An exposed strand edge poses a double chemical problem: its backbone offers hydrogen bonds that demand precise alignment, while the side chains around it mix greasy surface with charge. Our target, uroporphyrinogen-III synthase from Roseobacteraceae, presents such an edge, flanked by helices.

Here is the target: MSPTILITRPGHGGADFADRLRAELGADLSIVLSPVMRIEQCGALPDLTRYRTLIFTSRHGVEAYVAKRGRCDLPAFGVGGATAAAARAAGIDVTACGGDAPDLIARMLATKVGQPCLHLRGTHAARNISGALSSAGLETDEAVIYRQAPAALTDEALAVLDGNAPVVVPLFSPRSARLFFDQARGDAPLLVAAISDNAAQEVPDCRVAAIEIAHDPCAEAMLEATKRLLDAAKRLEGRNAAK

And here is our starting minibinder, 69 residues long: MDDEKIEVSAERRNGRIIVRIRYRRKGKPGSYQRIVFRFRNEEEVLSFLDAEKDPEVKEKLQEALERLR

The predicted pose of the binder on its target:
Amino acid sequence: MSPTILITRPGHGGADFADRLRAELGADLSIVLSPVMRIEQCGALPDLTRYRTLIFTSRHGVEAYVAKRGRCDLPAFGVGGATAAAARAAGIDVTACGGDAPDLIARMLATKVGQPCLHLRGTHAARNISGALSSAGLETDEAVIYRQAPAALTDEALAVLDGNAPVVVPLFSPRSARLFFDQARGDAPLLVAAISDNAAQEVPDCRVAAIEIAHDPCAEAMLEATKRLLDAAKRLEGRNAAK
Amino acid sequence: MDDEKIEVSAERRNGRIIVRIRYRRKGKPGSYQRIVFRFRNEEEVLSFLDAEKDPEVKEKLQEALERLR
């Protein structure tokens, strides 16, 4: 019986990861998509006439800003290429930064940035960007305009977990790991690819047959870890079926 | 640092056999990755060992199992 890859990453990221796996390993690959979170817009934009510069740390922030009819004539800084691309597609003049918050902060402090700045963020942020910039003299406010709400595993995902075949579960955040294991049931052997040590800390040792922590917290490293665990899953079934 | 070396360790813990494998990532000097397995019993480890195709991993896993006995 072929192992299943159960992808819990929300939005386009989950589908993109599935497409990449199929491109590399074949169209017959058993993949189940069951996001454990969904992106919901929340809150309201503040009075934008006060601000000179926008900050986006996720394409979800850009999408929420556009959905709330945010003006497009303010310059912006974006963490990473995907965020910057989303902002450009919306007509916003955006500077792409090096893919993490420290790089964005360093770039903004090295640039003559119009202030006050506004960070358009979700309810959960890894870094206090507005605090860091303000402490360094670049006045920065924040607005929470989207959230990552929990989502239930689908009936298909629950059926796979209740079966006997191994399930490879790539987990892209500590919160995704927690939300998955809060719901996961059944006796299927679980092989986890964790994007980081912090994500791995949310994985109950007794619930998994294997865990690999990706060396880099990026999609390419997760793809490699997932491929290795898929091979390991086949080996845990003991043989290439003399059946 | 010996980042080219495959390292395999095995220990018994809470009625399970924990096997840790660390090896060099292809094309990324100085980089390594690790996988941790929680086998239910020695039969699972031996089945996994028999299916292993990398002779260095196979040898080091055999050595790690001998240290458990």

Every structure and binding effect we discuss comes from computation, with nothing measured. The binder lays its third strand along target Ala209 and Ile211 and rests its first helix against target Arg235. Each round mutates the best design so far, which I call the baseline.

## Round 1: Q33M+R34K

The model says Q33M+R34K weakens the interface, so we keep the starting design. On the third strand, binder Gln33 starts out hydrogen-bonded to target Arg228, while Arg34 only grazes the target. The mutant cannot be placed reliably, so contacts offer no explanation.

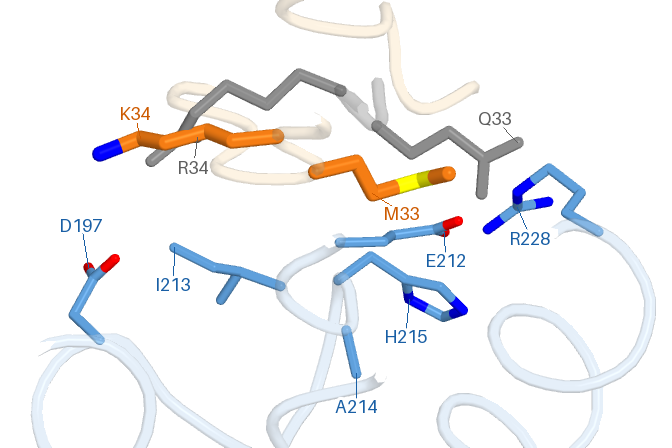
Q33M+R34K, with old side chains gray, new ones orange, and target residues, including Asp197 and Arg228, blue. Throughout, dashed lines are the polar contacts of just the one model drawn; a bond that most other predictions lack is treated as absent in the text.

## Round 2: R25T+V36I

R25T+V36I is predicted to enhance affinity and becomes the baseline. Binder loop position 25 gives up its salt bridge to target Asp216 but stays against His215. Binder Ile36, like valine, pairs its backbone with target Ile211 and packs there.

Nearby, binder Arg34 gains backbone pairing and packing with target Ile213, and binder Gln33 switches its hydrogen bond from target Arg228 to Glu212. Longer strand pairing may explain the gain, though neither mutation can claim it alone.

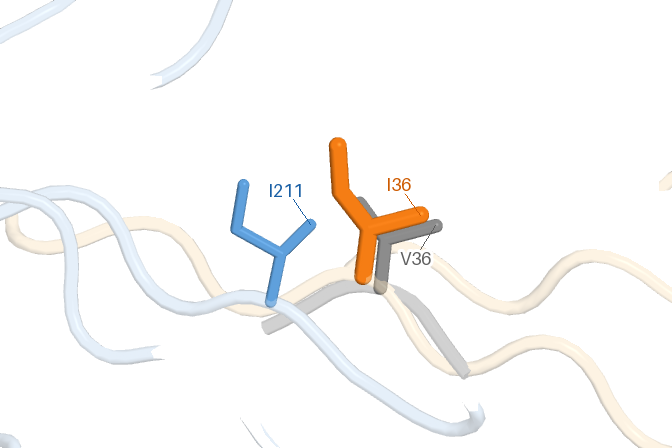
V36I beside target Ile211.

## Round 3: I36L

With I36L, the binder is expected to bind more loosely, so isoleucine stays. Leucine preserves the contacts with target Ile211, but binder Gln33 loses hydrogen bonds to target Glu212 and His215. Perhaps a beta-branched side chain, like isoleucine or valine, holds the strand in better shape.

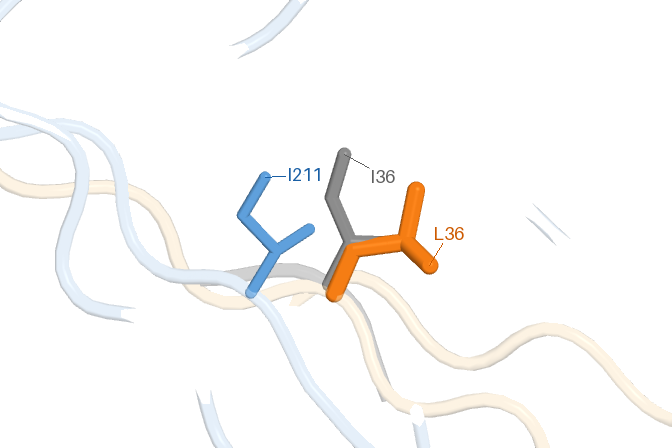
I36L beside target Ile211.

## Round 4: R13Q

The model says R13Q leaves the interface essentially intact, and the baseline stands. Neither arginine nor glutamine at this first-strand position holds a steady target contact here, which fits the result.

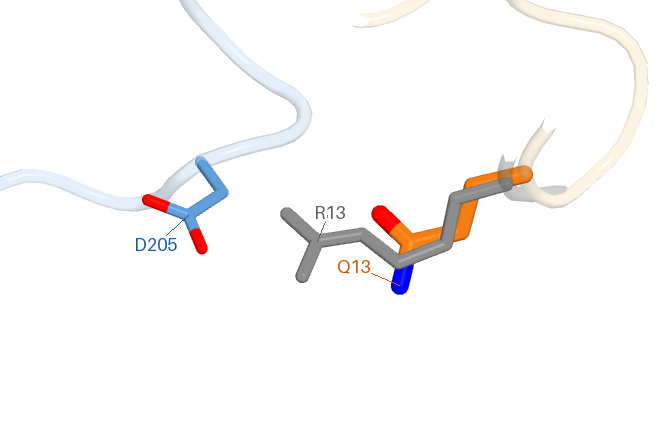
R13Q with target Asp205.

## Round 5: F48W

F48W is computed to reduce affinity and is dropped. In the binder's first helix, Phe48 lies against target Ala232 and Arg235; tryptophan keeps only Arg235. Although binder Gln33 regains its hydrogen bond to target Arg228, the larger ring seems a poorer fit.

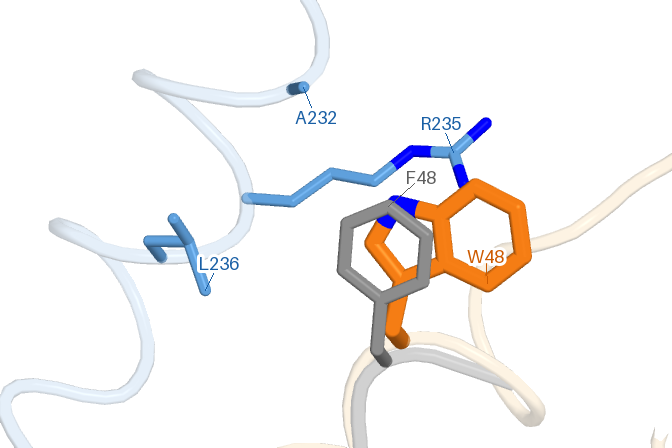
F48W with target Ala232, Arg235 and Leu236.

## Round 6: R38M+F48L

With R38M+F48L, predicted binding is looser, and we keep neither. On the third strand, Met38 adds packing against target Val208 and Ile211. However, binder Leu48 loses phenylalanine's helix contacts, binder Gln33 its bond to target Glu212, and binder Ile36 its packing. These losses may outweigh whatever methionine offers.

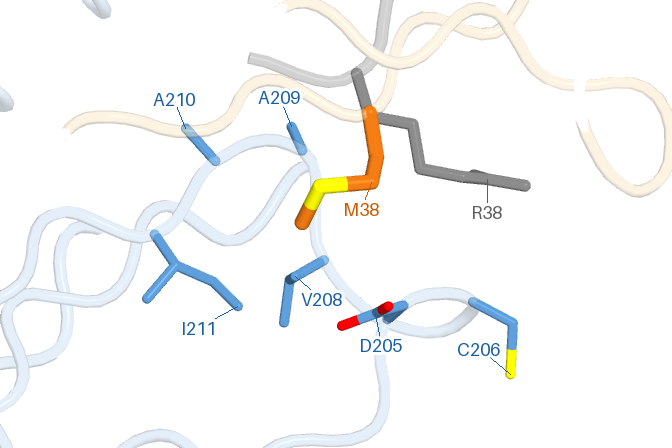
R38M with target Asp205, Val208 and Ile211.

## Round 7: Y23H+Y32H+R34N

The model says Y23H+Y32H+R34N weakens the interface, so the baseline holds. Binder Asn34 lacks arginine's salt bridge to target Asp197 and its pairing and packing with Ile213. On the second strand, His23 loses tyrosine's contact with target Arg228, while position 32 stays peripheral. Binder Gln33 also sheds hydrogen bonds. This end of the interface appears to loosen, but we cannot apportion blame.

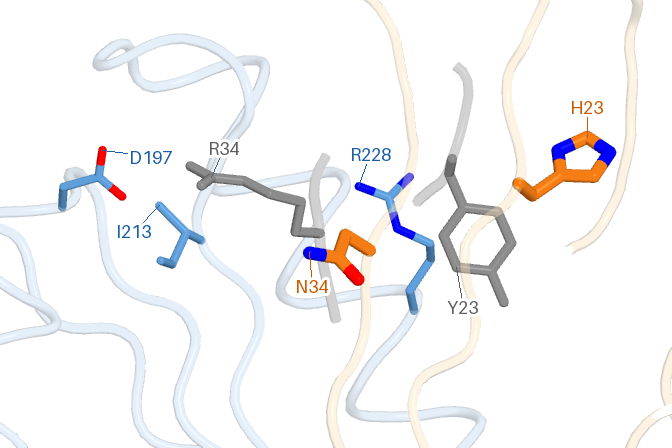
R34N and Y23H with target Asp197, Ile213 and Arg228.

## Round 8: S31Y+S47W

S31Y+S47W is predicted to be affinity-neutral and is left behind. Binder loop position 31 hardly engages the target either way, and helix position 47 meets target Arg239 as serine or tryptophan. Extra bulk brings no new partner, and binder Gln33 lets go of target His215 without evident net cost.

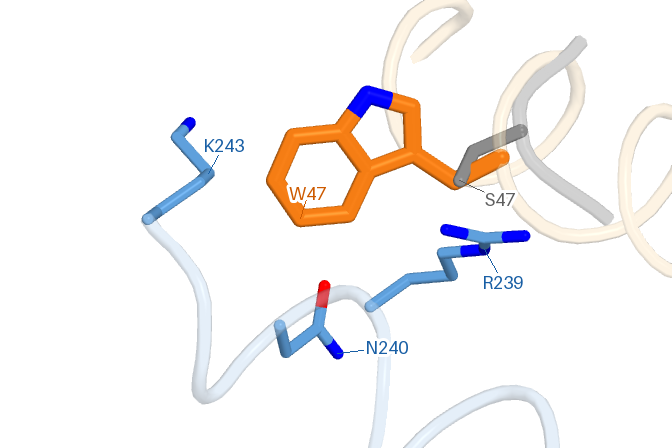
S47W with target Arg239, Asn240 and Lys243.

## Round 9: I35T+E44Q

With I35T+E44Q, the binder is expected to bind more tightly, and both carry forward. On the third strand, Ile35 packs against target Glu212 and Leu229; threonine gives up Leu229 but adds a hydrogen bond to the glutamate, a natural partner for a hydroxyl.

In the binder's helix, Glu44 only skims target Arg239, whereas Gln44 settles against Leu236, and binder Phe48 gains a backbone hydrogen bond to target Arg235. Removing a charge beside leucine plausibly helps, though either mutation could drive the gain.

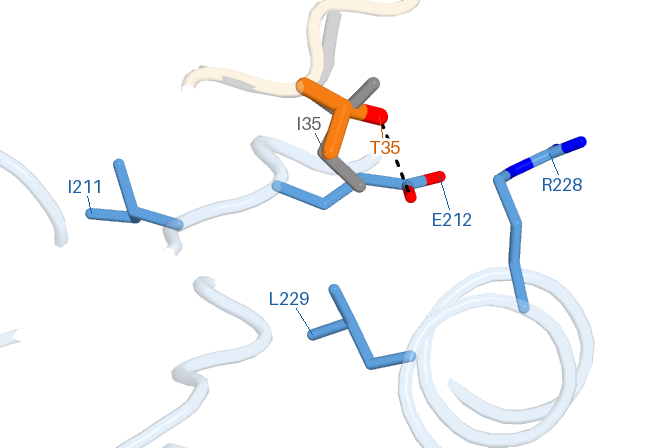
I35T with target Glu212 and Leu229.

## Round 10: F37M+S47W

The model says F37M+S47W leaves the interface about as strong, so neither is retained. Binder Phe37 rests on target Ala210 and Ala232, while methionine scarcely reaches the surface. Binder Trp47 again meets target Arg239. A new hydrogen bond from binder Thr25 to target Glu224 may offset the lost packing.

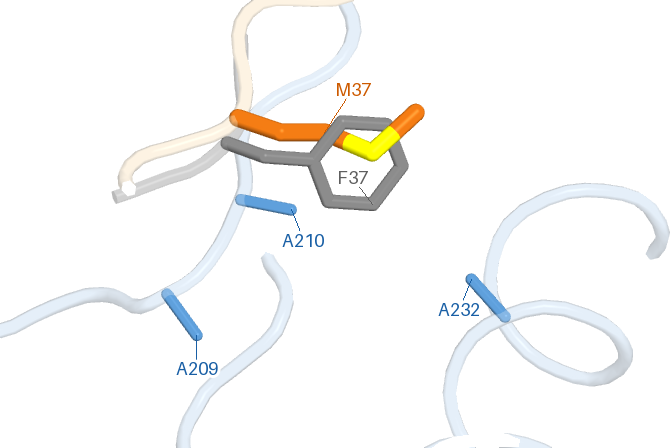
F37M with target Ala209, Ala210 and Ala232.

## Round 11: R38F

R38F is computed to enhance affinity and joins the baseline. Phenylalanine surrenders arginine's hydrogen bond to the backbone of target Asp205, but still packs there and pairs with Ala209. It also covers target Val208 and Ile211, although binder Ile36 stops packing on the latter. Burying this greasy patch under a rigid ring is the likely benefit.

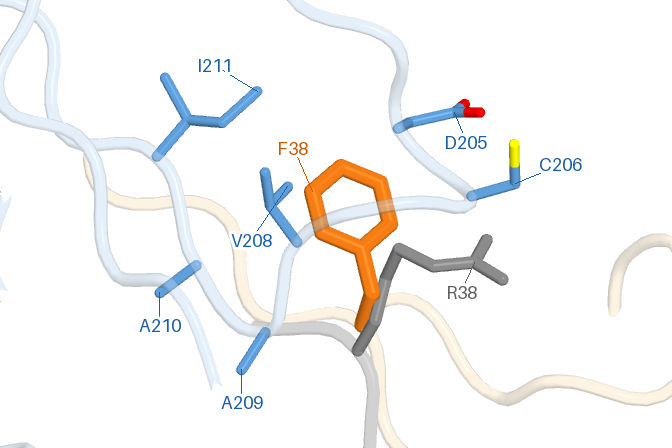
R38F with target Asp205, Val208, Ala209 and Ile211.

## Round 12: T25L+Y32L

With T25L+Y32L, the binder is predicted to bind much as before, and the baseline stays. Binder position 25 still leans on target His215, and position 32 still only brushes it, so the leucines apparently find little more to bury.

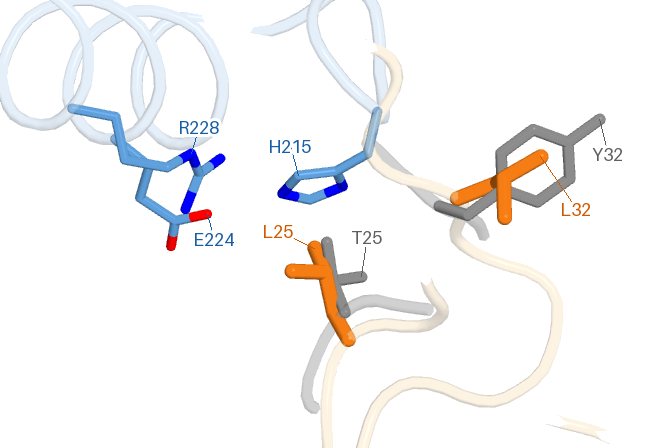
T25L+Y32L with target His215, Glu224 and Arg228.

## Round 13: S31V+F38Q

The model says S31V+F38Q weakens the interface, and we discard it. Binder Val31 gains contact with target His215. Binder Gln38 hydrogen-bonds to the backbone of target Asp205, as arginine did, but forfeits the ring's packing. Alongside round 11, this suggests that nonpolar coverage matters more here than that bond.

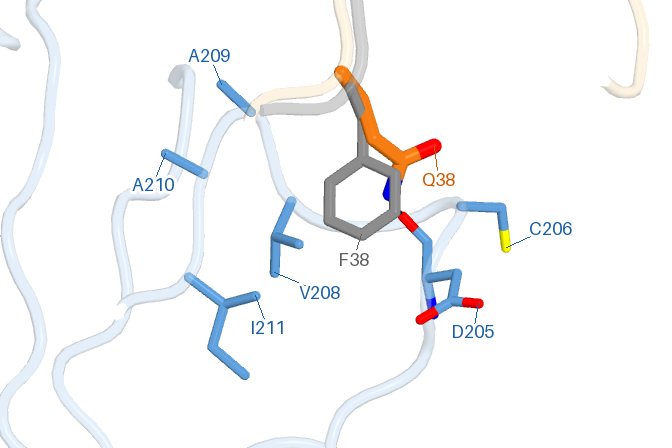
F38Q with target Asp205, Val208 and Ile211.

## Round 14: Y32E+A51Q+L61M

Y32E+A51Q+L61M is predicted to enhance affinity and becomes the baseline. In the first helix, Gln51 keeps alanine's packing on target Arg235 and is long enough to hydrogen-bond to its backbone. Binder Glu32 remains marginal, and Met61, in the second helix, has no steady target contact.

Meanwhile, binder Gln33 gains a bond to target Glu212, and binder Thr25 leaves target His215. The new hydrogen bonds are a plausible cause, but no mutation is isolated.

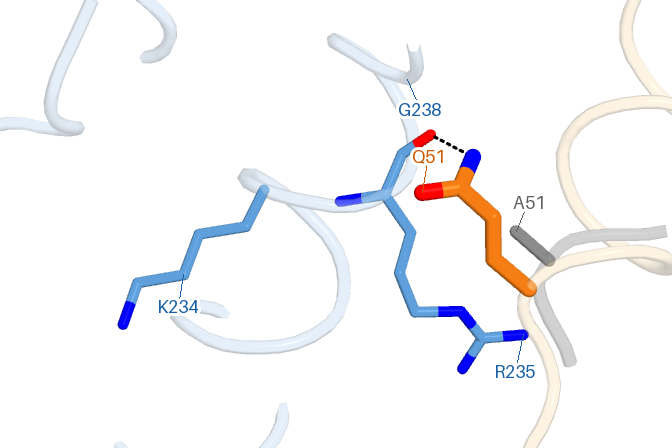
A51Q with target Lys234, Arg235 and Gly238.

## Round 15: I18V+Q33Y

With I18V+Q33Y, modelled binding is about unchanged, so we keep the baseline. Binder position 18, on the second strand, stays out of the interface. Tyr33 loses glutamine's hydrogen bonds to target Glu212 and Arg228 but packs against both and His215, apparently an even trade.

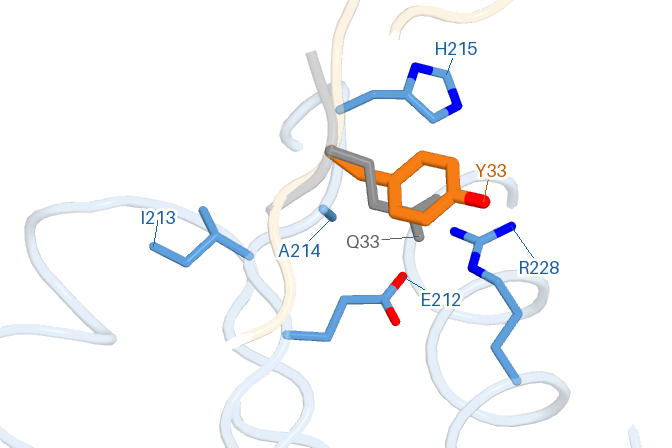
Q33Y with target Glu212, His215 and Arg228.

## Round 16: S31T+Q33Y+F37Y

The model says S31T+Q33Y+F37Y leaves interface strength much the same, and none is adopted. Binder Tyr33 repeats its trade, Thr31 meets target His215, and binder Tyr37 covers the same alanines as phenylalanine. Some packing by binder Thr35 and Phe48 disappears, possibly cancelling any gain.

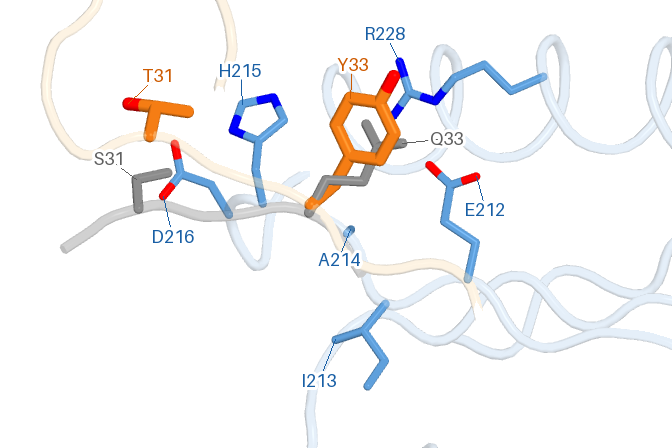
Q33Y and S31T with target Glu212, His215 and Arg228.

## Round 17: F37H+F38P

F37H+F38P is computed to reduce affinity sharply and is rejected. Binder His37 loses the packing on target Ala210 and Ala232. Binder Pro38, lacking an amide hydrogen, no longer pairs with target Ala209. The binder shifts, and its Gln33 and Thr35 lose their bonds to target Glu212; new contacts with target Cys206 and Arg239 do not compensate. Broken strand pairing is the likeliest cause, though histidine may contribute.

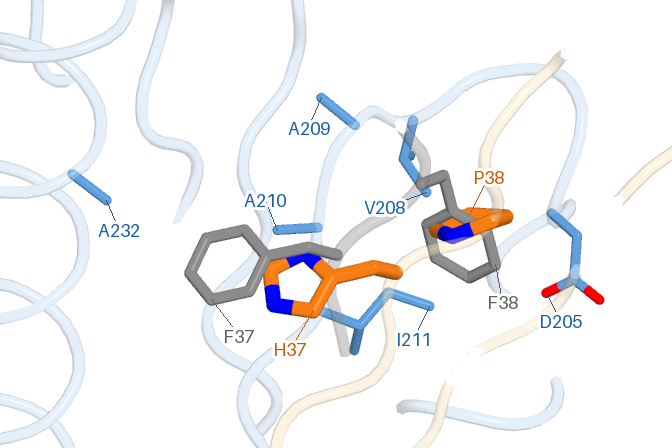
F37H+F38P with target Val208, Ala209, Ala210 and Ala232.

## What the predictions favor

The best design comes from round 14 and carries R25T+Y32E+I35T+V36I+R38F+E44Q+A51Q+L61M. It is predicted to be far better than the start, with a confidently modelled interface.

Here is its sequence: MDDEKIEVSAERRNGRIIVRIRYRTKGKPGSEQRTIFFFRNEEQVLSFLDQEKDPEVKEKMQEALERLR

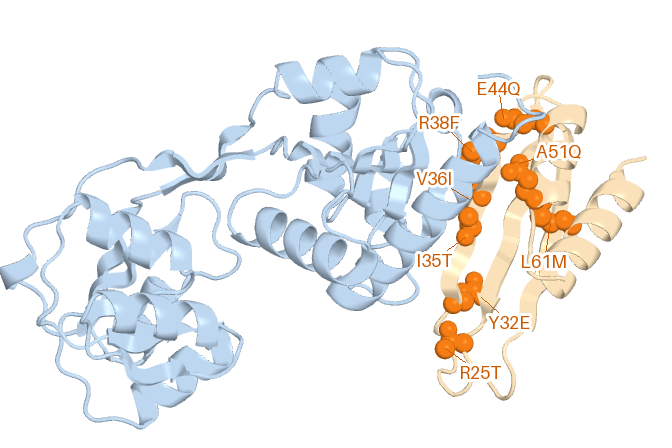
The final complex, with the target pale blue, the binder pale orange, and side chains that differ from the start as orange spheres.

The predictions favor a binder strand whose positions 34, 36 and 38 pair with the backbones of target Ile213, Ile211 and Ala209. Along it, the favored design has arginine at 34 for target Asp197, a small hydrogen-bond donor at 35 for target Glu212, isoleucine at 36, and a nonpolar ring at 38 over target Val208 and Ile211. Binder positions 33 and 37 are more forgiving, and both accept tyrosine.

Against the target helix bearing Ala232, Arg235 and Leu236, the predictions favor binder Phe48, flanked by glutamines at 44 and 51, with Glu52 supplying a salt bridge. Several of these preferences rest on combined mutations; those at 36, 38 and 48 have single-mutation support.

They argue against proline in the paired strand, leucine at 36, polar side chains at 38 and a larger ring at 48, and they show no reward for extra bulk at the binder's peripheral positions 25, 31 and 47.